Interviewer: The target is a bacterial YCII-related domain-containing protein, with this sequence: MKKYLVLYRSEAALSGMTVSEMFARSTPEQMEAGMGAWRAWHEKCGGAVVDLGAPLDKSTAVAAGSEAPSKTSITGYTLLQAGSLEEAVSLMKDHPHFRAPGASVQILECIAMPGM

The starting antibody Fv, numbered sequentially along each chain, is: VH: QVQLTESGPGLVAPSQSLSITCTVSGFSLTDYAVHWVRQPPGKGLEWLVVITYDGIKRYNSALKSRLSISKDNSKSQVFLKMNSLQTDDTAMYYCARDLSFDYWGQGTTLTVSS VL: DIELTQSPATLSVTPGDSVSLSCRASQSVLFFLHWYQQKSHESPRLLIKYDNTRESGIPSRFSGSGSGTDFTLSINSVETEDFGMYFCQQVFYSPPTFGGGTKLEIK

Predicted complex (target, then binder):
């Protein structure tokens, strides 16, 4: 079994609709309806979800001697465990995130450090 | 100054293919998505496709089998292709920037006539 | 697909009148609704984004309100330059969809 980092990407975040702004403008009932679909997906995946993750918002770029707020389409993450990249992709099929326009995910394989 | 400009063939026979270019200036295609929308004469607007800043493509499912989209970031160009044209594909074709659709091109007219 | 129903289809007014244009969604789109003006032979122009945020350069006589399924564009004291078509668009669900439009015309 390998671990896969899933990064959720949103076009809305790039157009100025951050996760914090969406929460601020949403009722508790609206947020619960959205979270319900995510919980159903999580339940369907079972033990393949190692860490459901969290929504992500503010972003800062840091380099030697500088830092500044940065723009990103990344709005959240999840950590999966699967036998292959193809299996990780299959687990994301029909994920509620894809209902939004311009929504996508990026799936990255976590690899072991050399010399194990 | 943000600007989008569409260019296309104007008149095309049925069953042929459409190729339209959206040329942008005042912003980078690595920072913004570009959407395509069409408007038949005297009718409403229909969304066709988006290519995101990182190259992800999403299509109107009713048209997906006939559409393709690509871009060249260094040339500031987005390319739309539609195959198997029919007379009901006659419309004004627009490109627009971002999920807010804050800037639109002037549009290019496609007439599909036998 | 989300259907947006705009009403009225046509609004005939005199410059100086105040008007409200309605857009109703077939299911909730939260506040993910944009408003556009389109004059004859021109491309759409963004007026209001995300329900109530006026785009830069848009006169303050334009305002948006609503949420969920019911949205309103208000124009206080219509000017002669305001005549044309008005469309709403939802961007909460793929595909983004547009309303059928309201024509604002001189009485």
């Amino acid at each position: 079994m390998k671990k896969y980092l899933v990064l959720y990407r949103s076009e809305a975040a790039l157009s100025g609709m951050t996760v914090s702004e969406m929460f601020a403008r949403s009722t508790p009932e609206q947020m619960e309806a959205g979270m319900g679909a995510w919980r159903a997906w999580h339940e369907k995946c079972g033990g393949a979800v190692v860490d459901l993750g969290a929504p992500l918002d503010k972003s800062t770029a840091v380099a030697a001697g500088s830092e500044a707020p940065s723009k990103t389409s990344i709005t959240g993450y999840t950590l999966l465990q699967a036998g292959s990249l193809e299996e990780a992709v299959s687990l994301m099929k029909d994920h509620p995130h894809f209902r939004a326009p311009g929504a996508s995910v990026q799936i990255l394989e976590c690899i072991a450090m050399p010399g194990m | 100054q943000v600007q989008l400009t569409e260019s296309g063939p104007g008149l095309v026979a049925p069953s042929q293919s459409l190729s339209i270019t959206c040329t942008v200036s005042g912003f980078s295609l690595t920072d913004y998505a570009v959407h395509w929308v069409r408007q038949p004469p005297g009718k409403g607007l229909e969304w066709l496709v988006v290519i995101t800043y990182d190259g992800i493509k999403r299509y109107n499912s009713a048209l997906k089998s006939r559409l393709s989209i690509s871009k060249d970031n260094s040339k500031s160009q987005v390319f739309l292709k539609m195959n198997s044209l029919q007379t009901d594909d006659t419309a004004m074709y627009y490109c627009a920037r971002d999920l807010s659709f804050d800037y639109w091109g002037q549009g290019t007219t496609l007439t599909v006539s036998s | 697909d989300i259907e947006l129903t705009q009403s009225p289809a046509t609004l005939s007014v005199t410059p100086g009148d105040s008007v409200s244009l309605s857009c109703r969604a077939s299911q909730s789109v939260l506040f993910f609704l944009h408003w556009y003006q389109q004059k004859s032979h021109e491309s759409p122009r963004l007026l209001i984004k995300y329900d109530n945020t006026r785009e830069s350069g848009i006169p303050s006589r334009f305002s948006g309100s609503g949420s969920g399924t019911d949205f309103t564009l208000s124009i206080n004291s219509v000017e002669t330059e305001d005549f044309g078509m008005y469309f709403c668009q939802q961007v909460f669900y793929s595909p983004p969809t547009f309303g059928g439009g309201t024509k604002l015309e001189i009485k």

Designer: All structures and binding effects here are predicted rather than measured.

Interviewer: What happens with heavy-chain Arg58Lys and Ser100Gly plus light-chain Tyr93Ser?

Designer: Predicted binding is sharply reduced, with no reliable pose. Arg58 originally hydrogen-bonds to the target backbone at Phe98, Ala100 and Ala103, which lysine may struggle to match. Tyr93 rests against target Arg99, while Ser100 only grazes target Ser15. The starting sequence remains the working design.

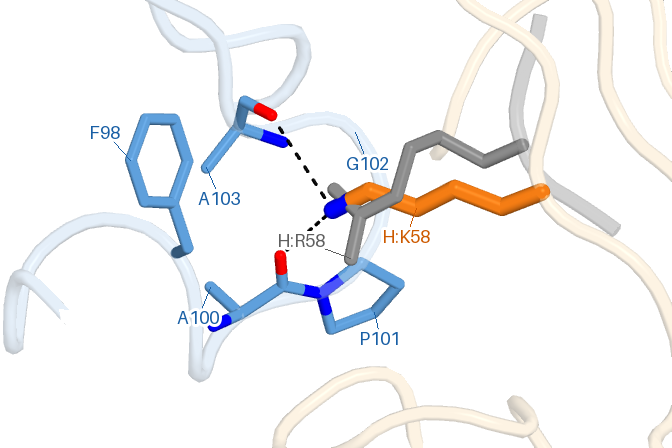
Heavy-chain Arg58Lys near target Phe98, Ala100 and Ala103, with the old side chain gray, the new one orange and target residues blue. Here and below, any dashes link polar atoms that lie close in one sampled model; the description keeps to bonds found in a majority of the models.

Interviewer: And heavy-chain His35Met and Tyr53Thr with light-chain Ser94Glu?

Designer: This is a better predicted binder and becomes the working design. Glu94, in CDR-L3, keeps serine's contacts with target Arg99 and Pro101 and adds a hydrogen bond to the Gly102 backbone. Thr53 still touches target Leu14, and heavy-chain Thr52 now meets Glu11. That may offset the lost hydrogen bonds from His35 to target Glu11, Tyr53 to target Ser73, and heavy-chain Arg58 to the target backbone.

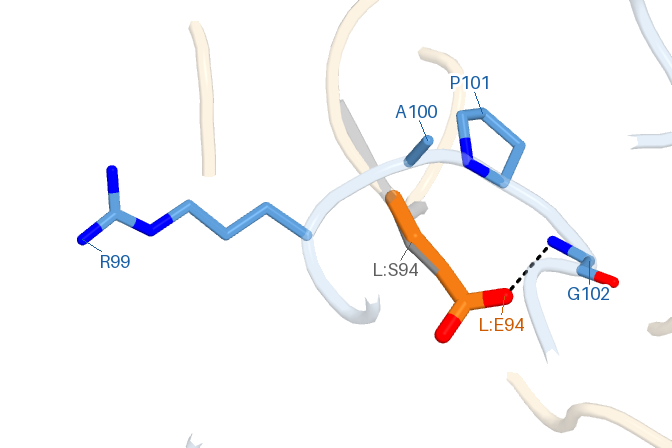
Light-chain Ser94Glu beside target Arg99, Pro101 and Gly102.

Interviewer: What about light-chain Tyr50Glu and Asn52Tyr, in CDR-L2?

Designer: They are predicted to diminish binding greatly, leaving the pose uncertain. In the working design, Tyr50 hydrogen-bonds to target Ser15 and lies against Met17, while Asn52 hydrogen-bonds to Arg25. A charged glutamate probably suits the methionine poorly.

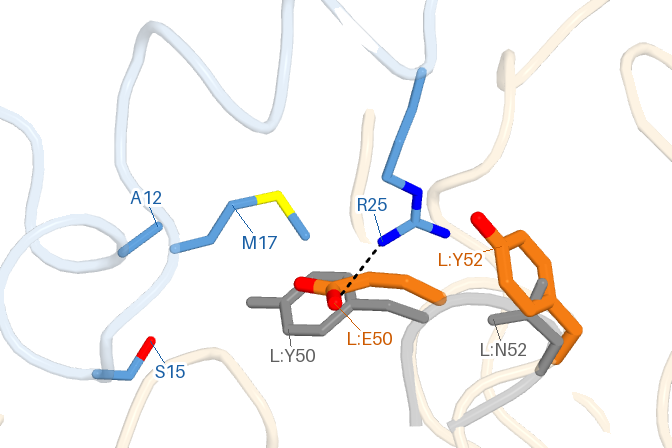
Light-chain Tyr50Glu and Asn52Tyr with target Ser15, Met17 and Arg25.

Interviewer: How does heavy-chain Leu99Tyr fare with light-chain Asp51Gly and Phe92Leu?

Designer: It is a far poorer predicted binder, without a dependable pose. Leu99, in CDR-H3, nestles against target Glu11, Ala12 and Pro101, where tyrosine may not fit. Asp51 and Phe92 only brush the target beforehand.

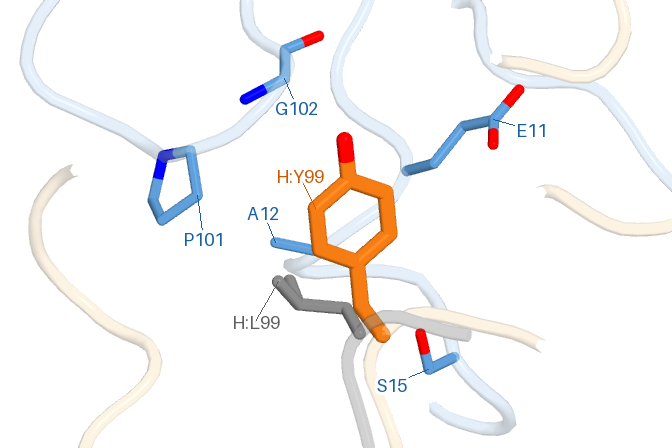
Heavy-chain Leu99Tyr among target Glu11, Ala12 and Pro101.

Interviewer: And heavy-chain Leu99Phe with light-chain Tyr50His?

Designer: The pair is predicted to bind much more weakly. Phe99 keeps leucine's partners and reaches target Gly102, but His50 lacks the hydrogen bond to target Ser15. Heavy-chain Thr53 also leaves target Leu14, and light-chain Phe32 leaves Met17, suggesting a disturbed fit.

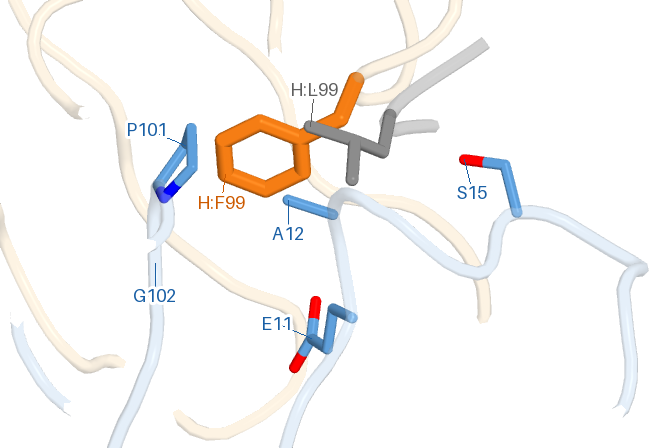
Heavy-chain Leu99Phe with target Glu11, Ala12, Pro101 and Gly102.

Interviewer: What do heavy-chain Ala33Arg, Thr53Leu and Arg58Tyr do?

Designer: Predicted binding falls steeply, and no trustworthy pose emerges. Ala33 sits at the edge of target Glu11, Thr53 against Leu14, and Arg58 near Gly102. Arginine could complement Glu11's charge, but may need more room than alanine leaves.

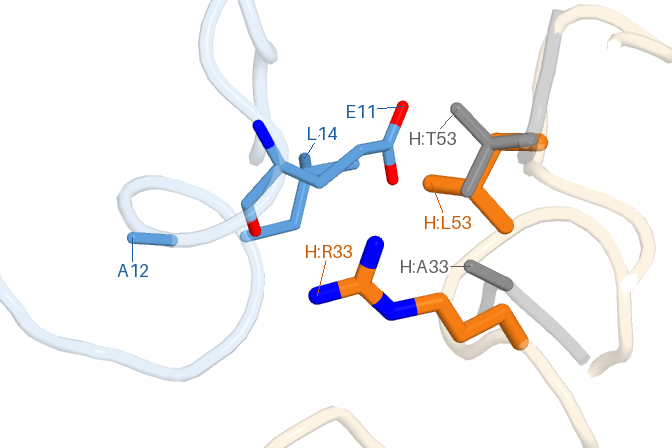
Heavy-chain Thr53Leu and Ala33Arg near target Glu11 and Leu14.

Interviewer: How about heavy-chain Leu99Glu with light-chain Leu30Ser and Glu94Gly?

Designer: That makes a much poorer predicted binder. Glu99 hydrogen-bonds to the target's Gly102 backbone but gives up Ala12 and Pro101. Gly94 keeps only its backbone bond to target Arg99, and Ser30 scarcely reaches Gln30. Heavy-chain Arg58 regains bonds to the target backbone, apparently too little to compensate for the lost packing.

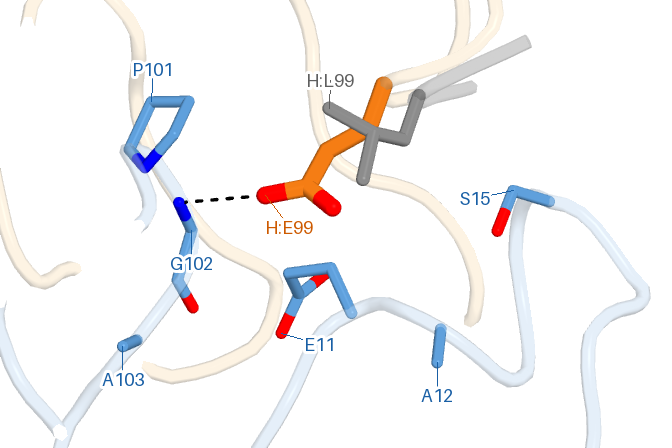
Heavy-chain Leu99Glu beside target Glu11, Ala12, Pro101 and Gly102.

Interviewer: What follows from heavy-chain Thr53Tyr and light-chain Phe92Trp?

Designer: Predicted binding is greatly reduced. The restored CDR-H2 tyrosine keeps target Leu14 and hydrogen-bonds to Arg9 and Ser73, while Trp92, like phenylalanine, only skims the target. Heavy-chain Asp98 approaches target Glu11, a possible repulsion, but the contacts don't fully explain the drop.

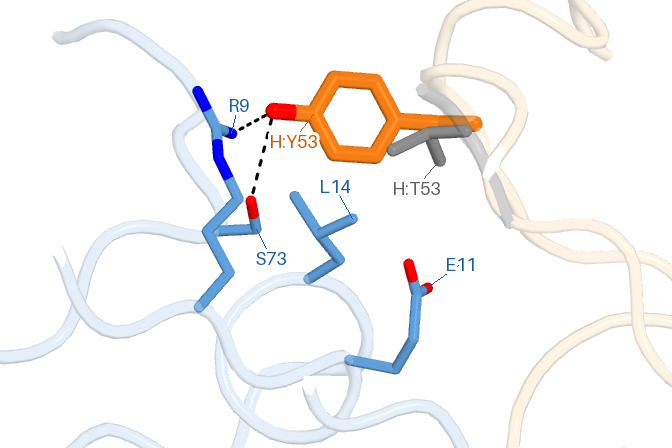
Heavy-chain Thr53Tyr with target Arg9, Leu14 and Ser73.

Interviewer: And heavy-chain Asp54Ala with light-chain Tyr50Met?

Designer: This design is predicted to bind more weakly. Ala54 cannot form aspartate's salt bridge with target Arg9. Met50 still meets target Met17 and Arg25 but has no hydroxyl for Ser15. Either polar loss could matter.

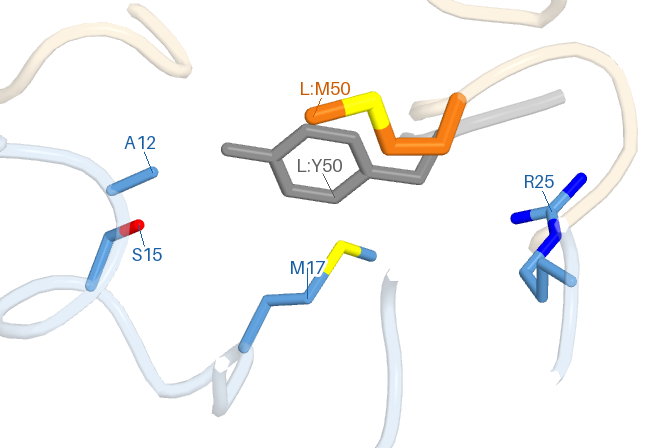
Light-chain Tyr50Met near target Ser15, Met17 and Arg25.

Interviewer: What about heavy-chain Thr52Trp and Leu99Thr?

Designer: Together they are predicted to diminish binding severely, with no convincing pose. Both original residues lie against target Glu11. Tryptophan may crowd it, while threonine offers less nonpolar surface for target Ala12 and Pro101.

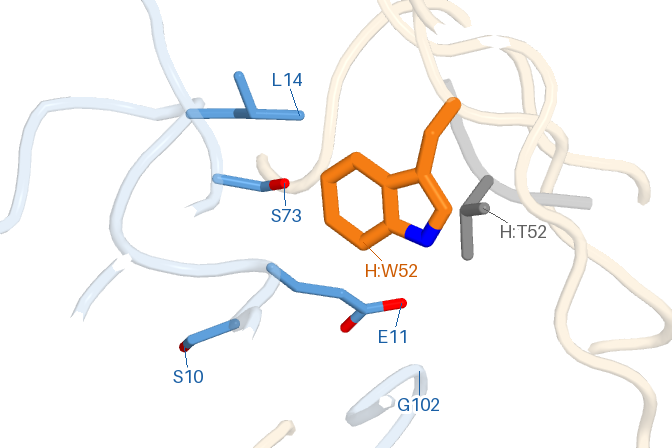
Heavy-chain Thr52Trp near target Glu11, Leu14 and Gly102.

Interviewer: Suppose heavy-chain Thr53Tyr comes with Leu99Val?

Designer: The result is a far poorer predicted binder. Tyr53 again hydrogen-bonds to target Arg9 and Ser73, but the shorter Val99 misses Pro101, and heavy-chain Asp54 nears the like-charged target Glu11. Extra hydrogen bonds don't seem to outweigh those costs.

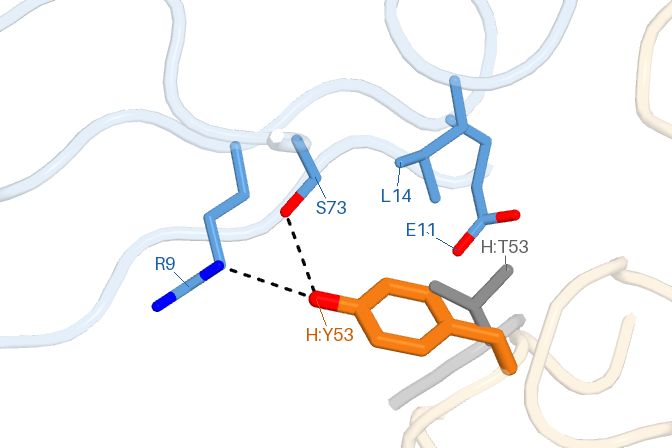
Heavy-chain Thr53Tyr with target Arg9, Glu11, Leu14 and Ser73.

Interviewer: How do heavy-chain Asp98Asn and light-chain Phe32Tyr fare?

Designer: They are predicted to boost binding, and both enter the working design. Asn98 still touches target Ser15, and Tyr32, in CDR-L1, still lies against Met17 and Met22. Heavy-chain Asp54 gains packing with target Arg9 and a hydrogen bond to Ser73, though it also nears Glu11. Removing Asp98's charge may help near that glutamate, but neither mutation appears alone.

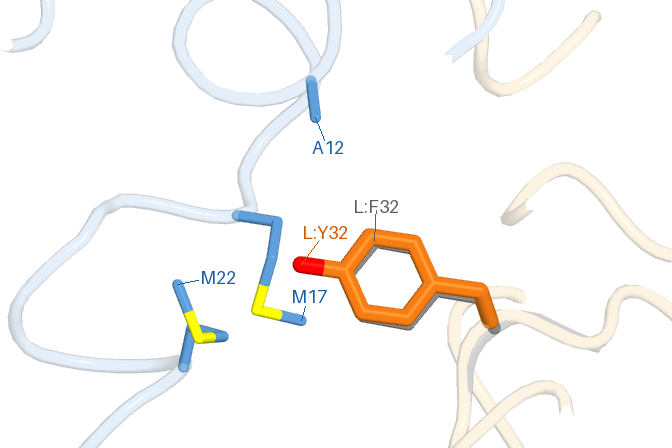
Light-chain Phe32Tyr beside target Met17 and Met22.

Interviewer: And heavy-chain Asn98Leu with light-chain Phe92Glu?

Designer: Predicted binding drops substantially. Leu98 adds contact with target Leu14. Glu92 forms a salt bridge with target Arg99, but loses the packing and backbone hydrogen bond that Phe92 now makes there. Heavy-chain Asp54 loses its recent gains too. Charge pairing may be a poor exchange for that close fit.

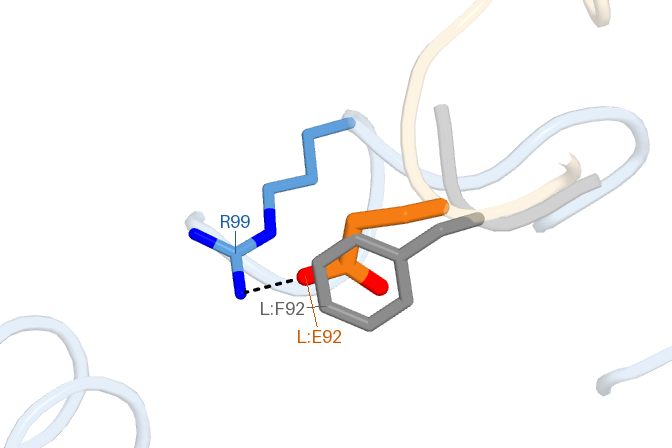
Light-chain Phe92Glu beside target Arg99.

Interviewer: What happens with heavy-chain Arg58His and light-chain Glu94Leu?

Designer: They are predicted to bind far more weakly, and the pose is unresolved. Arg58 and Glu94 both meet target Gly102 in the working design. Leucine's side chain cannot hydrogen-bond to that backbone, and histidine may fall short of it.

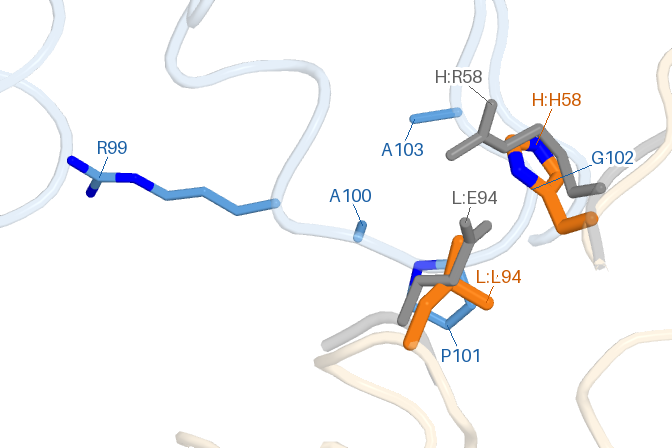
Light-chain Glu94Leu and heavy-chain Arg58His along target Arg99 to Ala103.

Interviewer: How about light-chain Tyr32His, Phe92Pro and Tyr93Ser?

Designer: Predicted binding is greatly reduced, with no credible pose. The original rings cover target Met17, Met22 and Arg99. The smaller replacements probably cover less, and proline also constrains the CDR-L3 backbone.

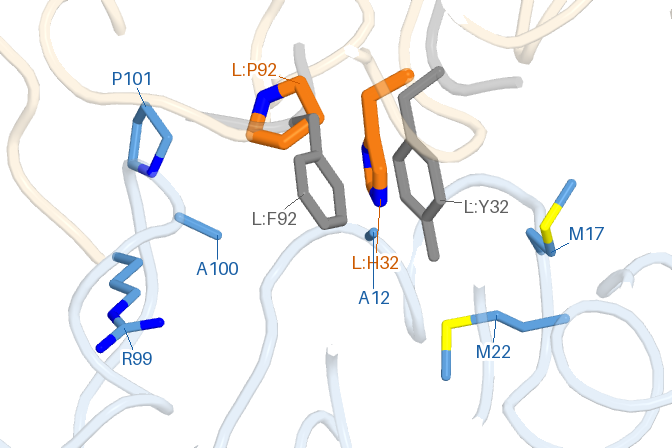
Light-chain Phe92Pro and Tyr32His with target Met17, Met22 and Arg99.

Interviewer: And heavy-chain Leu99Tyr with light-chain Glu94Leu?

Designer: This is a much poorer predicted binder, lacking a reliable pose. Leu99 and Glu94 both rest on target Pro101, so changing them together may disrupt its fit between the antibody chains.

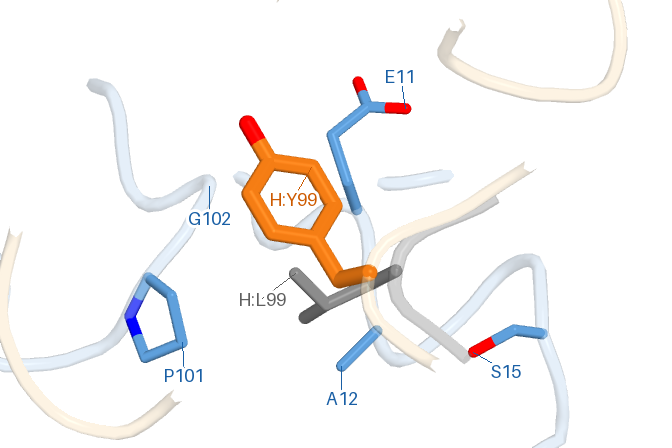
Heavy-chain Leu99Tyr near target Glu11, Ala12 and Pro101.

Interviewer: What about heavy-chain Ala33Pro with light-chain Asn52Asp and Phe92Ala?

Designer: They are predicted to diminish binding markedly. Asp52 turns a hydrogen bond with target Arg25 into a salt bridge, and Pro33 stays marginal to Glu11. But Ala92 nearly releases target Arg99, and heavy-chain Thr52 and Asp54 lose contacts, which probably outweighs the new charge pair.

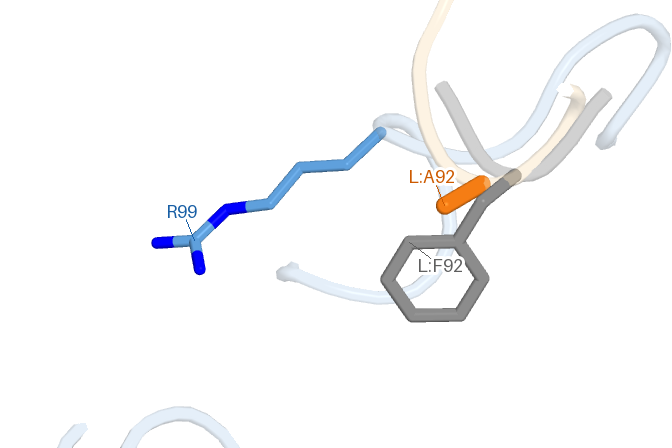
Light-chain Phe92Ala beside target Arg99.

Interviewer: Which design comes out best overall?

Designer: The one carrying heavy-chain His35Met, Tyr53Thr and Asp98Asn with light-chain Phe32Tyr and Ser94Glu. It is a better predicted binder than the start, with a confidently modelled interface: VH: QVQLTESGPGLVAPSQSLSITCTVSGFSLTDYAVMWVRQPPGKGLEWLVVITTDGIKRYNSALKSRLSISKDNSKSQVFLKMNSLQTDDTAMYYCARNLSFDYWGQGTTLTVSS VL: DIELTQSPATLSVTPGDSVSLSCRASQSVLFYLHWYQQKSHESPRLLIKYDNTRESGIPSRFSGSGSGTDFTLSINSVETEDFGMYFCQQVFYEPPTFGGGTKLEIK

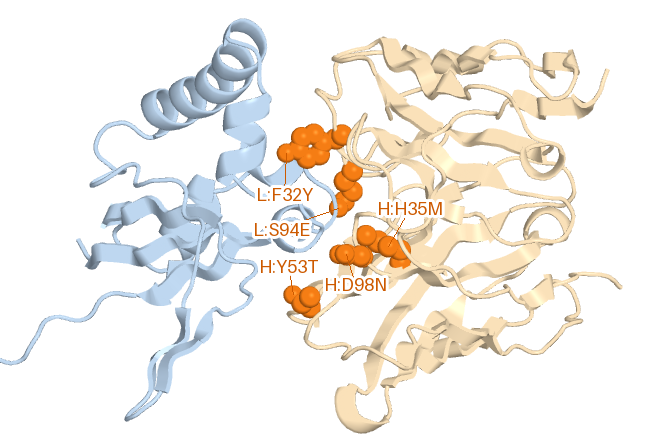
The final complex, target pale blue and binder pale orange, with side chains that differ from the start as orange spheres.

Interviewer: What does this target want from a binder?

Designer: The predictions favor heavy-chain leucine at 99 against target Glu11, Ala12 and Pro101, a small threonine at 53 beside Leu14, aspartate at 54 for Arg9, arginine at 58 by Gly102, and neutral asparagine at 98 by Ser15.

On the light chain, they favor aromatics at 31, 32 and 50 over the target's Met17 and Met22 patch, with Tyr50's hydroxyl reaching Ser15. Asp51 and Asn52 supply polar partners for target Arg25, rings at 92 and 93 rest on Arg99, and glutamate at 94 bonds to the Gly102 backbone.

They disfavor replacing heavy-chain Leu99, adding bulk at heavy-chain 33, 52 or 53, and trading packing for a salt bridge. Because the mutations come in groups, each single-position preference remains an inference.